# Minibinder mutations against a CULT domain-containing protein

Target, a CULT domain-containing protein from Pseudomonadota: MPFDAQQKHAPKDLLKLGKEKLFCAACSHWITAKDWQISIKDGHEHTVFNPAGLVFHIGCFRDAPGCWATGQPSADFTWFPGYRWRLALCEGCGKQLGWLYTADRSIPAFYGLILNRLKDKA

Starting minibinder, 68 residues with three helices: QLADASNLTEEEKREAKEQMEEFQREGNEKLRRGMSEEEFQREFNEFLDKFRGTDAYVFLLGIILSFQ

Modelled complex:
Amino acid sequence: MPFDAQQKHAPKDLLKLGKEKLFCAACSHWITAKDWQISIKDGHEHTVFNPAGLVFHIGCFRDAPGCWATGQPSADFTWFPGYRWRLALCEGCGKQLGWLYTADRSIPAFYGLILNRLKDKA
Amino acid sequence: QLADASNLTEEEKREAKEQMEEFQREGNEKLRRGMSEEEFQREFNEFLDKFRGTDAYVFLLGIILSFQ
């Protein structure tokens, strides 16, 4: 089989992804992309509060390669029933950008990211 | 006598946590429907005032401080 057939369909999707990047607002590290936005429960964006009474405006993403997750998964006060959360930190500067949500069995994980801690420009 | 979470039974701990979880679910719904953040903060403080000075409050504080 010729290698040429496999290469003919790649370039535009990669260039499109590059144009829709989202970065850490504090350090400009690349975090995620708009194409990775997903809807959970009622939609992509959620206004929620934590047990300390702090209000967050979050967006849901299927992946956030610029984050790393820390801690043990917890169901305590989870905003998304059926999911457990870990803190998601910027790989560039360590600032918390949101949470990684994981569930049992084959349910996909997702990131809930604090939208005002992200920006469209590097 | 000073408040102390160790005075609670496991059932009392579960009940205190359930009250906070219920408040959180109701509060998040109100925020989604457009309650202002200032109005929410007043309701949150009123909720906490019900527990101040009790063993349950010390228990809930331990959970609150470990969330983030």

The site on the target comprises strand residues Thr47 to Asn50, Gly53 to Val55, His57 and Trp85, and loop residues Asp42, Pro51, Ala52 and Asp76 to Trp79. All structures and outcomes here are computed predictions, untested by experiment.

Each mutant is built on and compared with the template, meaning the best design so far. The first template is the starting design, which has no reliably predicted position on the target.

## M20F

Met20 in binder helix 1, whose contacts cannot be assigned, becomes phenylalanine. The M20F variant shows essentially unchanged predicted binding. The aromatic ring leaves the binder's placement uncertain and is not kept.

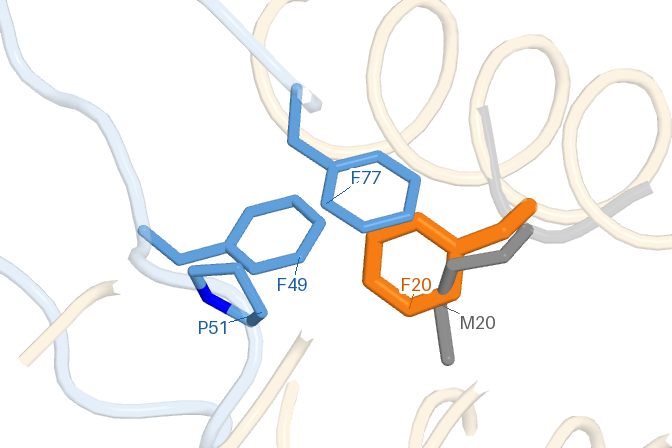
M20F with target Phe49, Pro51 and Phe77, showing the old side chain in gray, the new one in orange and target residues in blue. The close-ups each come from a single predicted structure, whose polar contacts are dashed; the description keeps to bonds found in a majority of the models.

## Q41Y/F67M

Binder Gln41 in helix 2 becomes tyrosine and Phe67 in helix 3 becomes methionine; neither starts with defined contacts. Here Q41Y/F67M keeps modelled binding about steady. There is still no dependable interface to interpret, and the template stays.

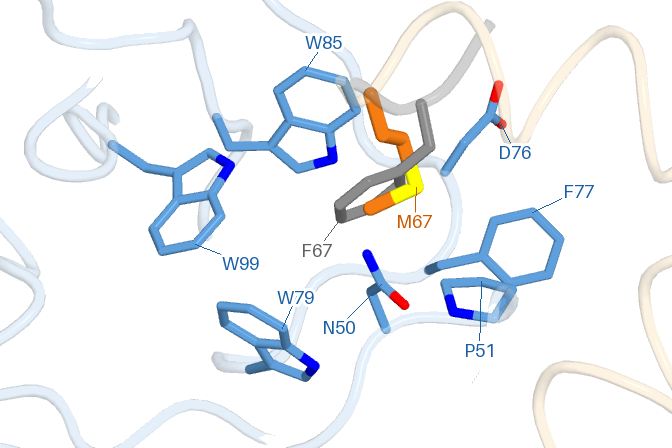
F67M with target Asn50, Pro51, Phe77, Trp85 and nearby residues.

## I63L

Ile63 in binder helix 3, also without assignable contacts, becomes its isomer leucine. Binding is computed for I63L, which neither helps nor hurts appreciably. Moving the side chain's branch point does not settle the binder on the target, so Ile63 remains.

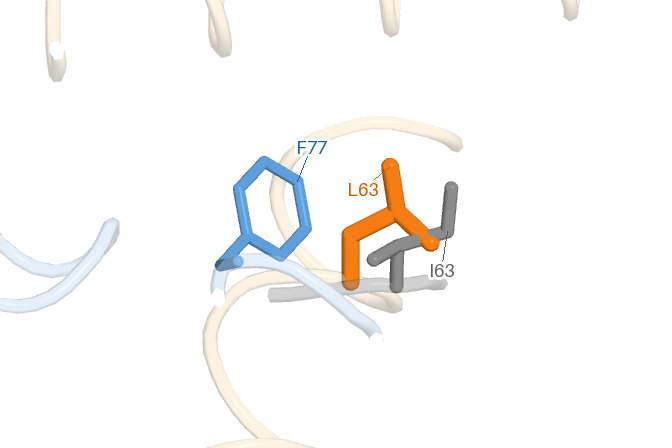
I63L with target Phe77.

## F40L

Phe40 in binder helix 2, with no defined partner, becomes leucine. Following F40L, the target is predicted to be bound far better than by the template.

The binder now takes a well-defined position, with Leu40 against target Phe49. Leucine is hydrophobic but smaller than phenylalanine, and may fit beside the target's ring where a second ring could not. This mutant becomes the template.

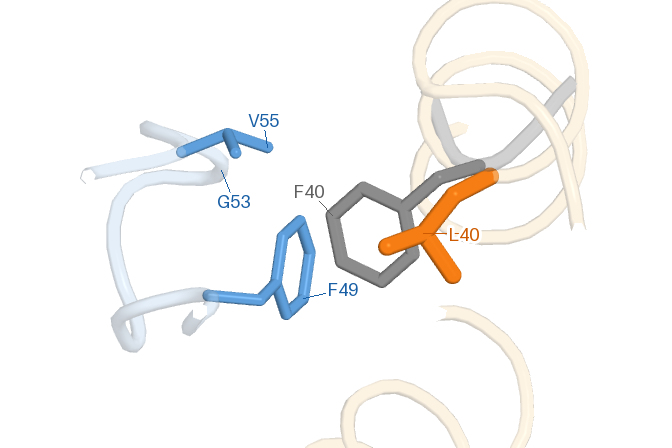
F40L with target Phe49, Gly53 and Val55.

## M20F on the F40L template

Binder Met20, which now rests against target Pro51 and Phe77, again becomes phenylalanine. For this variant, the predicted affinity improves.

Phe20 has the same partners, and a flat, rigid ring probably suits proline and phenylalanine better than a flexible chain does. Elsewhere, binder Glu21 comes close to the like-charged target Asp76, and binder Phe44 loses contact with target Phe49. M20F is carried forward. It made no clear difference before F40L, which suggests that a packing gain counts only once the binder is seated.

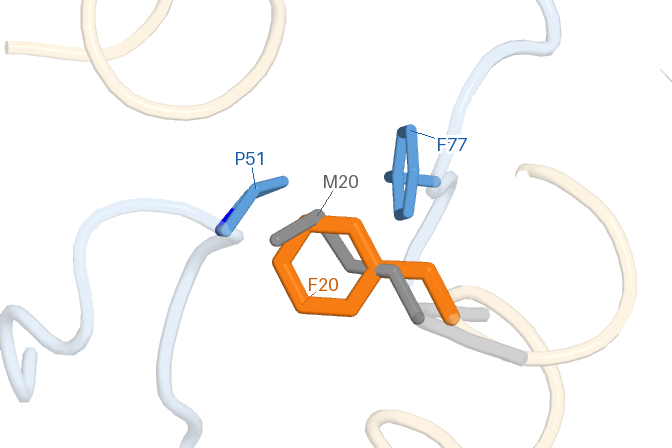
M20F with target Pro51 and Phe77.

## L40V

Binder Leu40, in contact with target Phe49, is shortened to valine. The L40V variant shows greatly reduced binding in the prediction.

Val40 still meets target Phe49, and binder Gln41 gains a hydrogen bond to the backbone of target Gly53, so the contacts do not explain the loss. Valine's shorter reach and lower helix propensity may contribute. Leu40 stays.

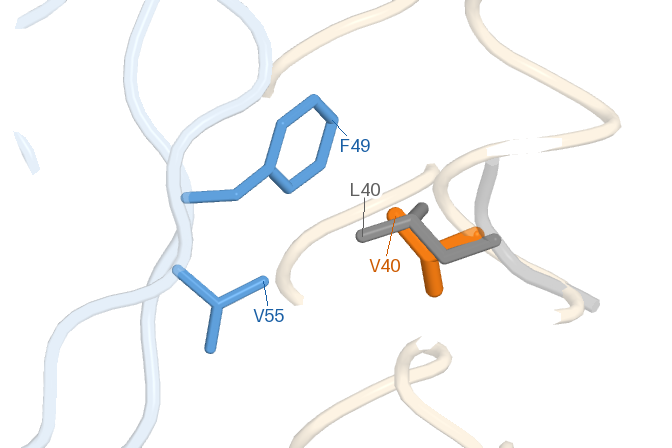
L40V with target Phe49 and Val55.

## L40M

The same binder leucine beside target Phe49 becomes methionine. Here L40M sharply lowers predicted binding.

The binder can no longer be placed reliably, and the mutation is dropped. With phenylalanine, valine and methionine all far behind leucine, this position appears to need a particular shape as well as hydrophobicity.

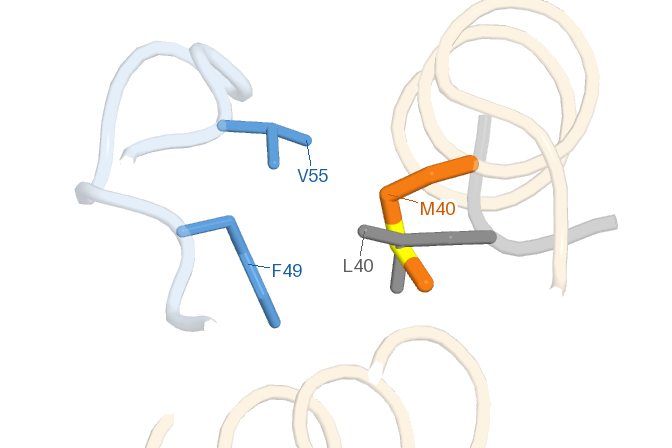
L40M with target Phe49 and Val55.

## G27W

Gly27 in binder helix 1, which only grazes target Phe49, becomes tryptophan. Binding is modelled for G27W, which hurts it badly.

No dependable arrangement of the complex remains. Having no side chain probably lets the helix approach target Phe49 closely, leaving no room for an indole. The template keeps Gly27.

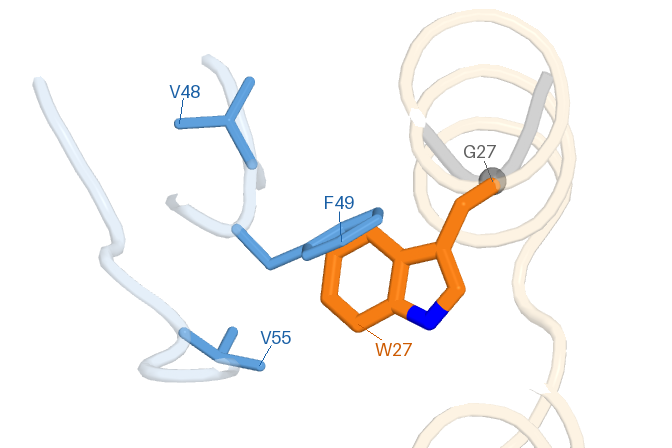
G27W laid onto the template's pose, with target Val48, Phe49 and Val55.

## F44Y

Phe44 in binder helix 2 lies against target Pro51, Ala52 and Gly53, and becomes tyrosine. Following F44Y, the target is expected to be bound better than by the template.

Tyr44 retains that packing and adds a hydrogen bond to the backbone of target Pro51. The hydroxyl likely satisfies an exposed carbonyl in this turn while the ring keeps its place. F44Y joins the template.

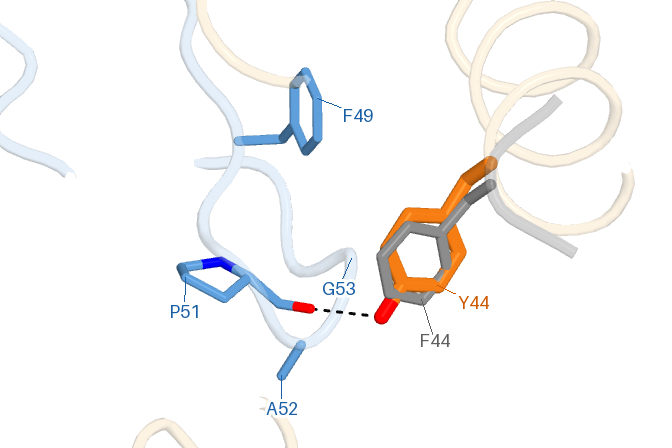
F44Y with target Phe49, Pro51, Ala52 and Gly53.

## T9S/V58A

Binder Thr9 in a loop becomes serine, and Val58 in helix 3 becomes alanine. Neither original residue touches the target consistently. For the T9S/V58A variant, the computed affinity improves.

The new residues also lack lasting target contacts, but binder Tyr44 gains a hydrogen bond to the backbone of target Gly53. The effect may be indirect, perhaps through alanine's preference for helices or a small adjustment of the bundle. Neither mutation can be credited alone, and both are carried forward.

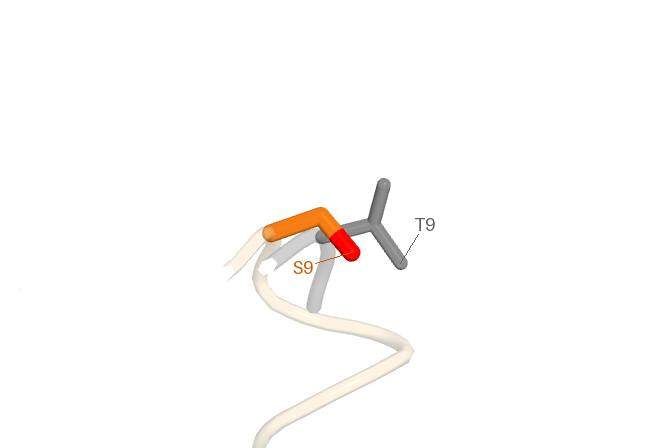
T9S, with no target residue near enough to be drawn.

## F23R/E37H

Phe23 in binder helix 1, which sits against target Phe49, becomes arginine. Glu37 in binder helix 2, which touches target Val55 and hydrogen bonds to target His57, becomes histidine. The F23R/E37H variant shows much weaker predicted binding.

Arg23 only brushes target Phe49, while His37 keeps the Val55 contact without the His57 bond. Binder Phe20 leaves target Pro51, and binder Gln24 trades its hydrogen bonds to target Trp79 and the Phe77 backbone for contacts with target Asn50 and Pro51. Lost aromatic packing, lost hydrogen bonds or both could be responsible. Neither mutation is kept.

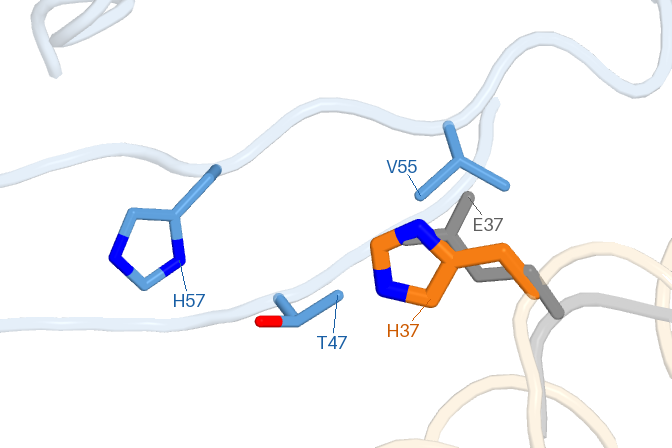
E37H with target Thr47, Val55 and His57.

## E37T

Binder Glu37, the partner of target Val55 and His57, changes alone to threonine. Here E37T lowers modelled binding steeply.

The binder's position becomes uncertain. Threonine is probably too short to reach target His57, and like histidine it lacks the carboxylate that accepts the hydrogen bond. Glu37 stays.

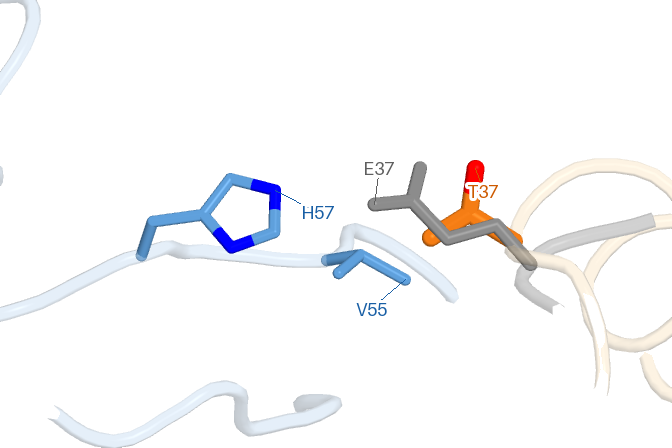
E37T with target Val55 and His57.

## E21K

Glu21 in binder helix 1 touches target Phe77 and sits near the negative charge of target Asp76. It becomes lysine. Binding is predicted for E21K, which leaves it about the same.

Lys21 keeps the Phe77 contact and forms a salt bridge with target Asp76. The favorable pairing brings no clear benefit, possibly because water screens these charges or because binder Lys17 already pairs with that aspartate. The template retains Glu21.

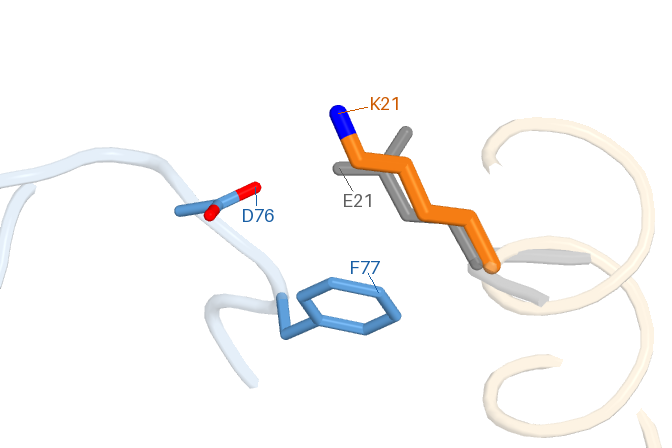
E21K with target Asp76 and Phe77.

## E21W/F67M

Binder Glu21, beside target Asp76 and Phe77, becomes tryptophan, and binder Phe67 becomes methionine. Phe67 nestles among target Asn50, Pro51, Phe77 and Trp85, and its backbone hydrogen bonds to Asn50. Following E21W/F67M, the target is predicted to be bound far worse than by the template.

The complex loses its defined geometry. Tryptophan may crowd the interface, or methionine may fill the aromatic pocket poorly, but the pair does not separate these effects. Both mutations are discarded.

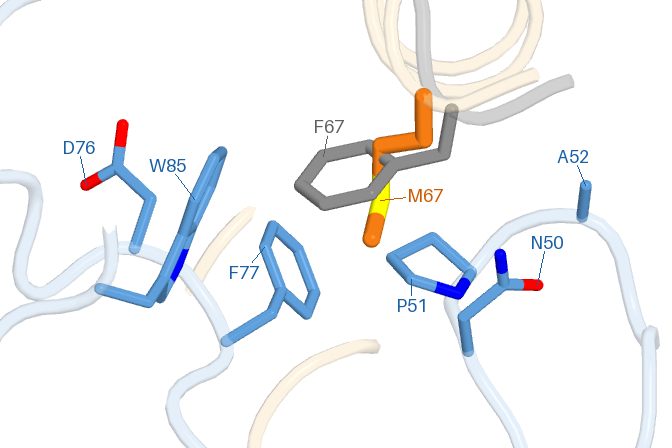
F67M laid onto the template's pose, with target Asn50, Pro51, Phe77, Trp85 and nearby residues.

## N28Q

Asn28 in binder helix 1 contacts target Val48 and Phe49 and hydrogen bonds to the Phe49 backbone. It becomes glutamine. For the N28Q variant, the expected affinity declines severely.

The binder has no trustworthy placement. Glutamine offers the same amide one methylene farther out, which likely overshoots the backbone of the target strand. Asn28 is retained.

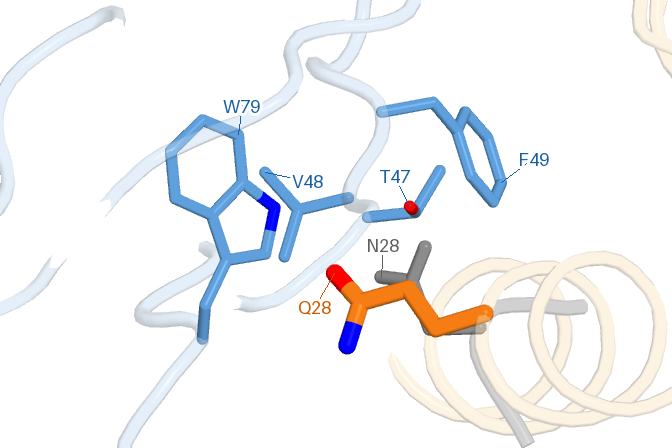
N28Q with target Thr47, Val48, Phe49 and Trp79.

## K17Y/F67L

Lys17 in binder helix 1, which forms a salt bridge with target Asp76 and touches target Phe77, becomes tyrosine. Binder Phe67, among target Asn50, Pro51, Phe77 and Trp85, becomes leucine. The K17Y/F67L variant shows far weaker computed binding.

Tyr17 still touches target Phe77 but replaces the salt bridge with a hydrogen bond. Leu67 loses both the packing and the backbone bond with target Asn50. Binder Glu21 moves away from target Asp76 and Phe77, and binder Gln24 switches its bond from the backbone of target Phe77 to that of Asn50. New contacts of binder Leu31 with target Phe49 and binder Ile64 with target Pro51 do not compensate. The lost charge pair, the smaller pocket residue or both may be to blame, and the template stands.

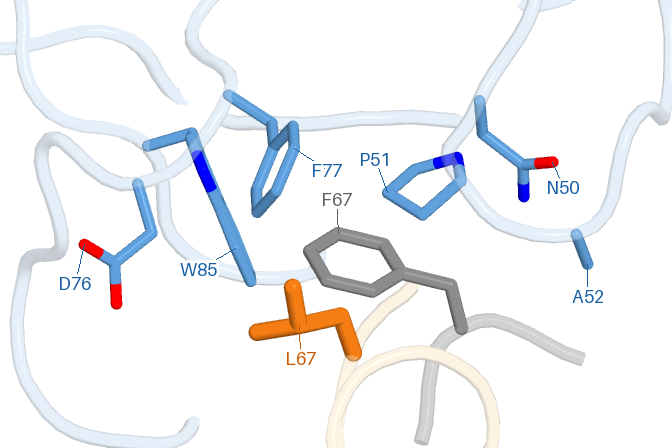
F67L with target Asn50, Pro51, Phe77, Trp85 and nearby residues.

## T9S/M20F/F40L/F44Y/V58A

The best design overall carries these five mutations. It has a confidently modelled interface and is predicted to bind far better than the starting design.

Final sequence: QLADASNLSEEEKREAKEQFEEFQREGNEKLRRGMSEEELQREYNEFLDKFRGTDAYAFLLGIILSFQ

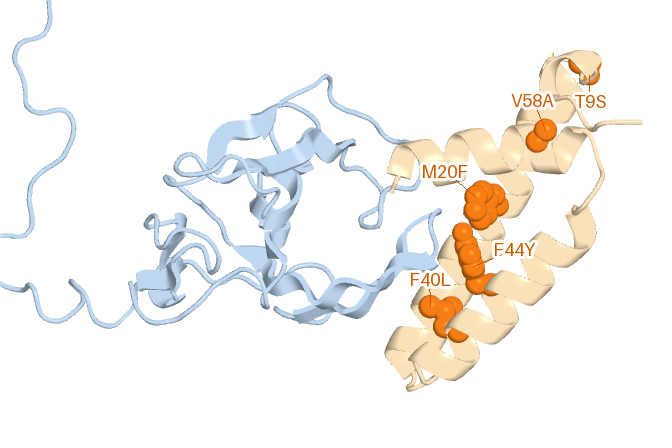
The final complex, with the target in pale blue, the binder in pale orange and side chains that differ from the start as orange spheres.

## What this target wants from a binder

The predictions favor a closely fitted hydrophobic surround for target Phe49, made of binder Leu40 and Phe23, with Gly27 leaving room. Around target Pro51 and Phe77 they favor phenylalanine at binder position 20, alongside Ile63 and Phe67, the last also reaching target Trp85. Tyrosine is preferred at binder position 44, where it both covers and hydrogen bonds to the target's Pro51 to Gly53 turn.

Polar side chains appear to need the proper reach: binder Asn28 for the backbone of target Phe49, and binder Glu37 for target His57. Binder Gln24 bonds to target Phe77 and Trp79, and binder Lys17 and Arg32 pair with target Asp76 and Asp42, respectively, though none of these three is tested alone. Away from the interface, binder Ser9 and Ala58 are favored as a pair.

In the binder, the predictions argue against phenylalanine, valine or methionine at 40, a bulky residue at 27, a longer amide at 28 and threonine at 37. Once the binder is seated, double mutants that remove Phe23 or Phe67 also fare poorly, while reversing the charge at 21 offers no clear gain.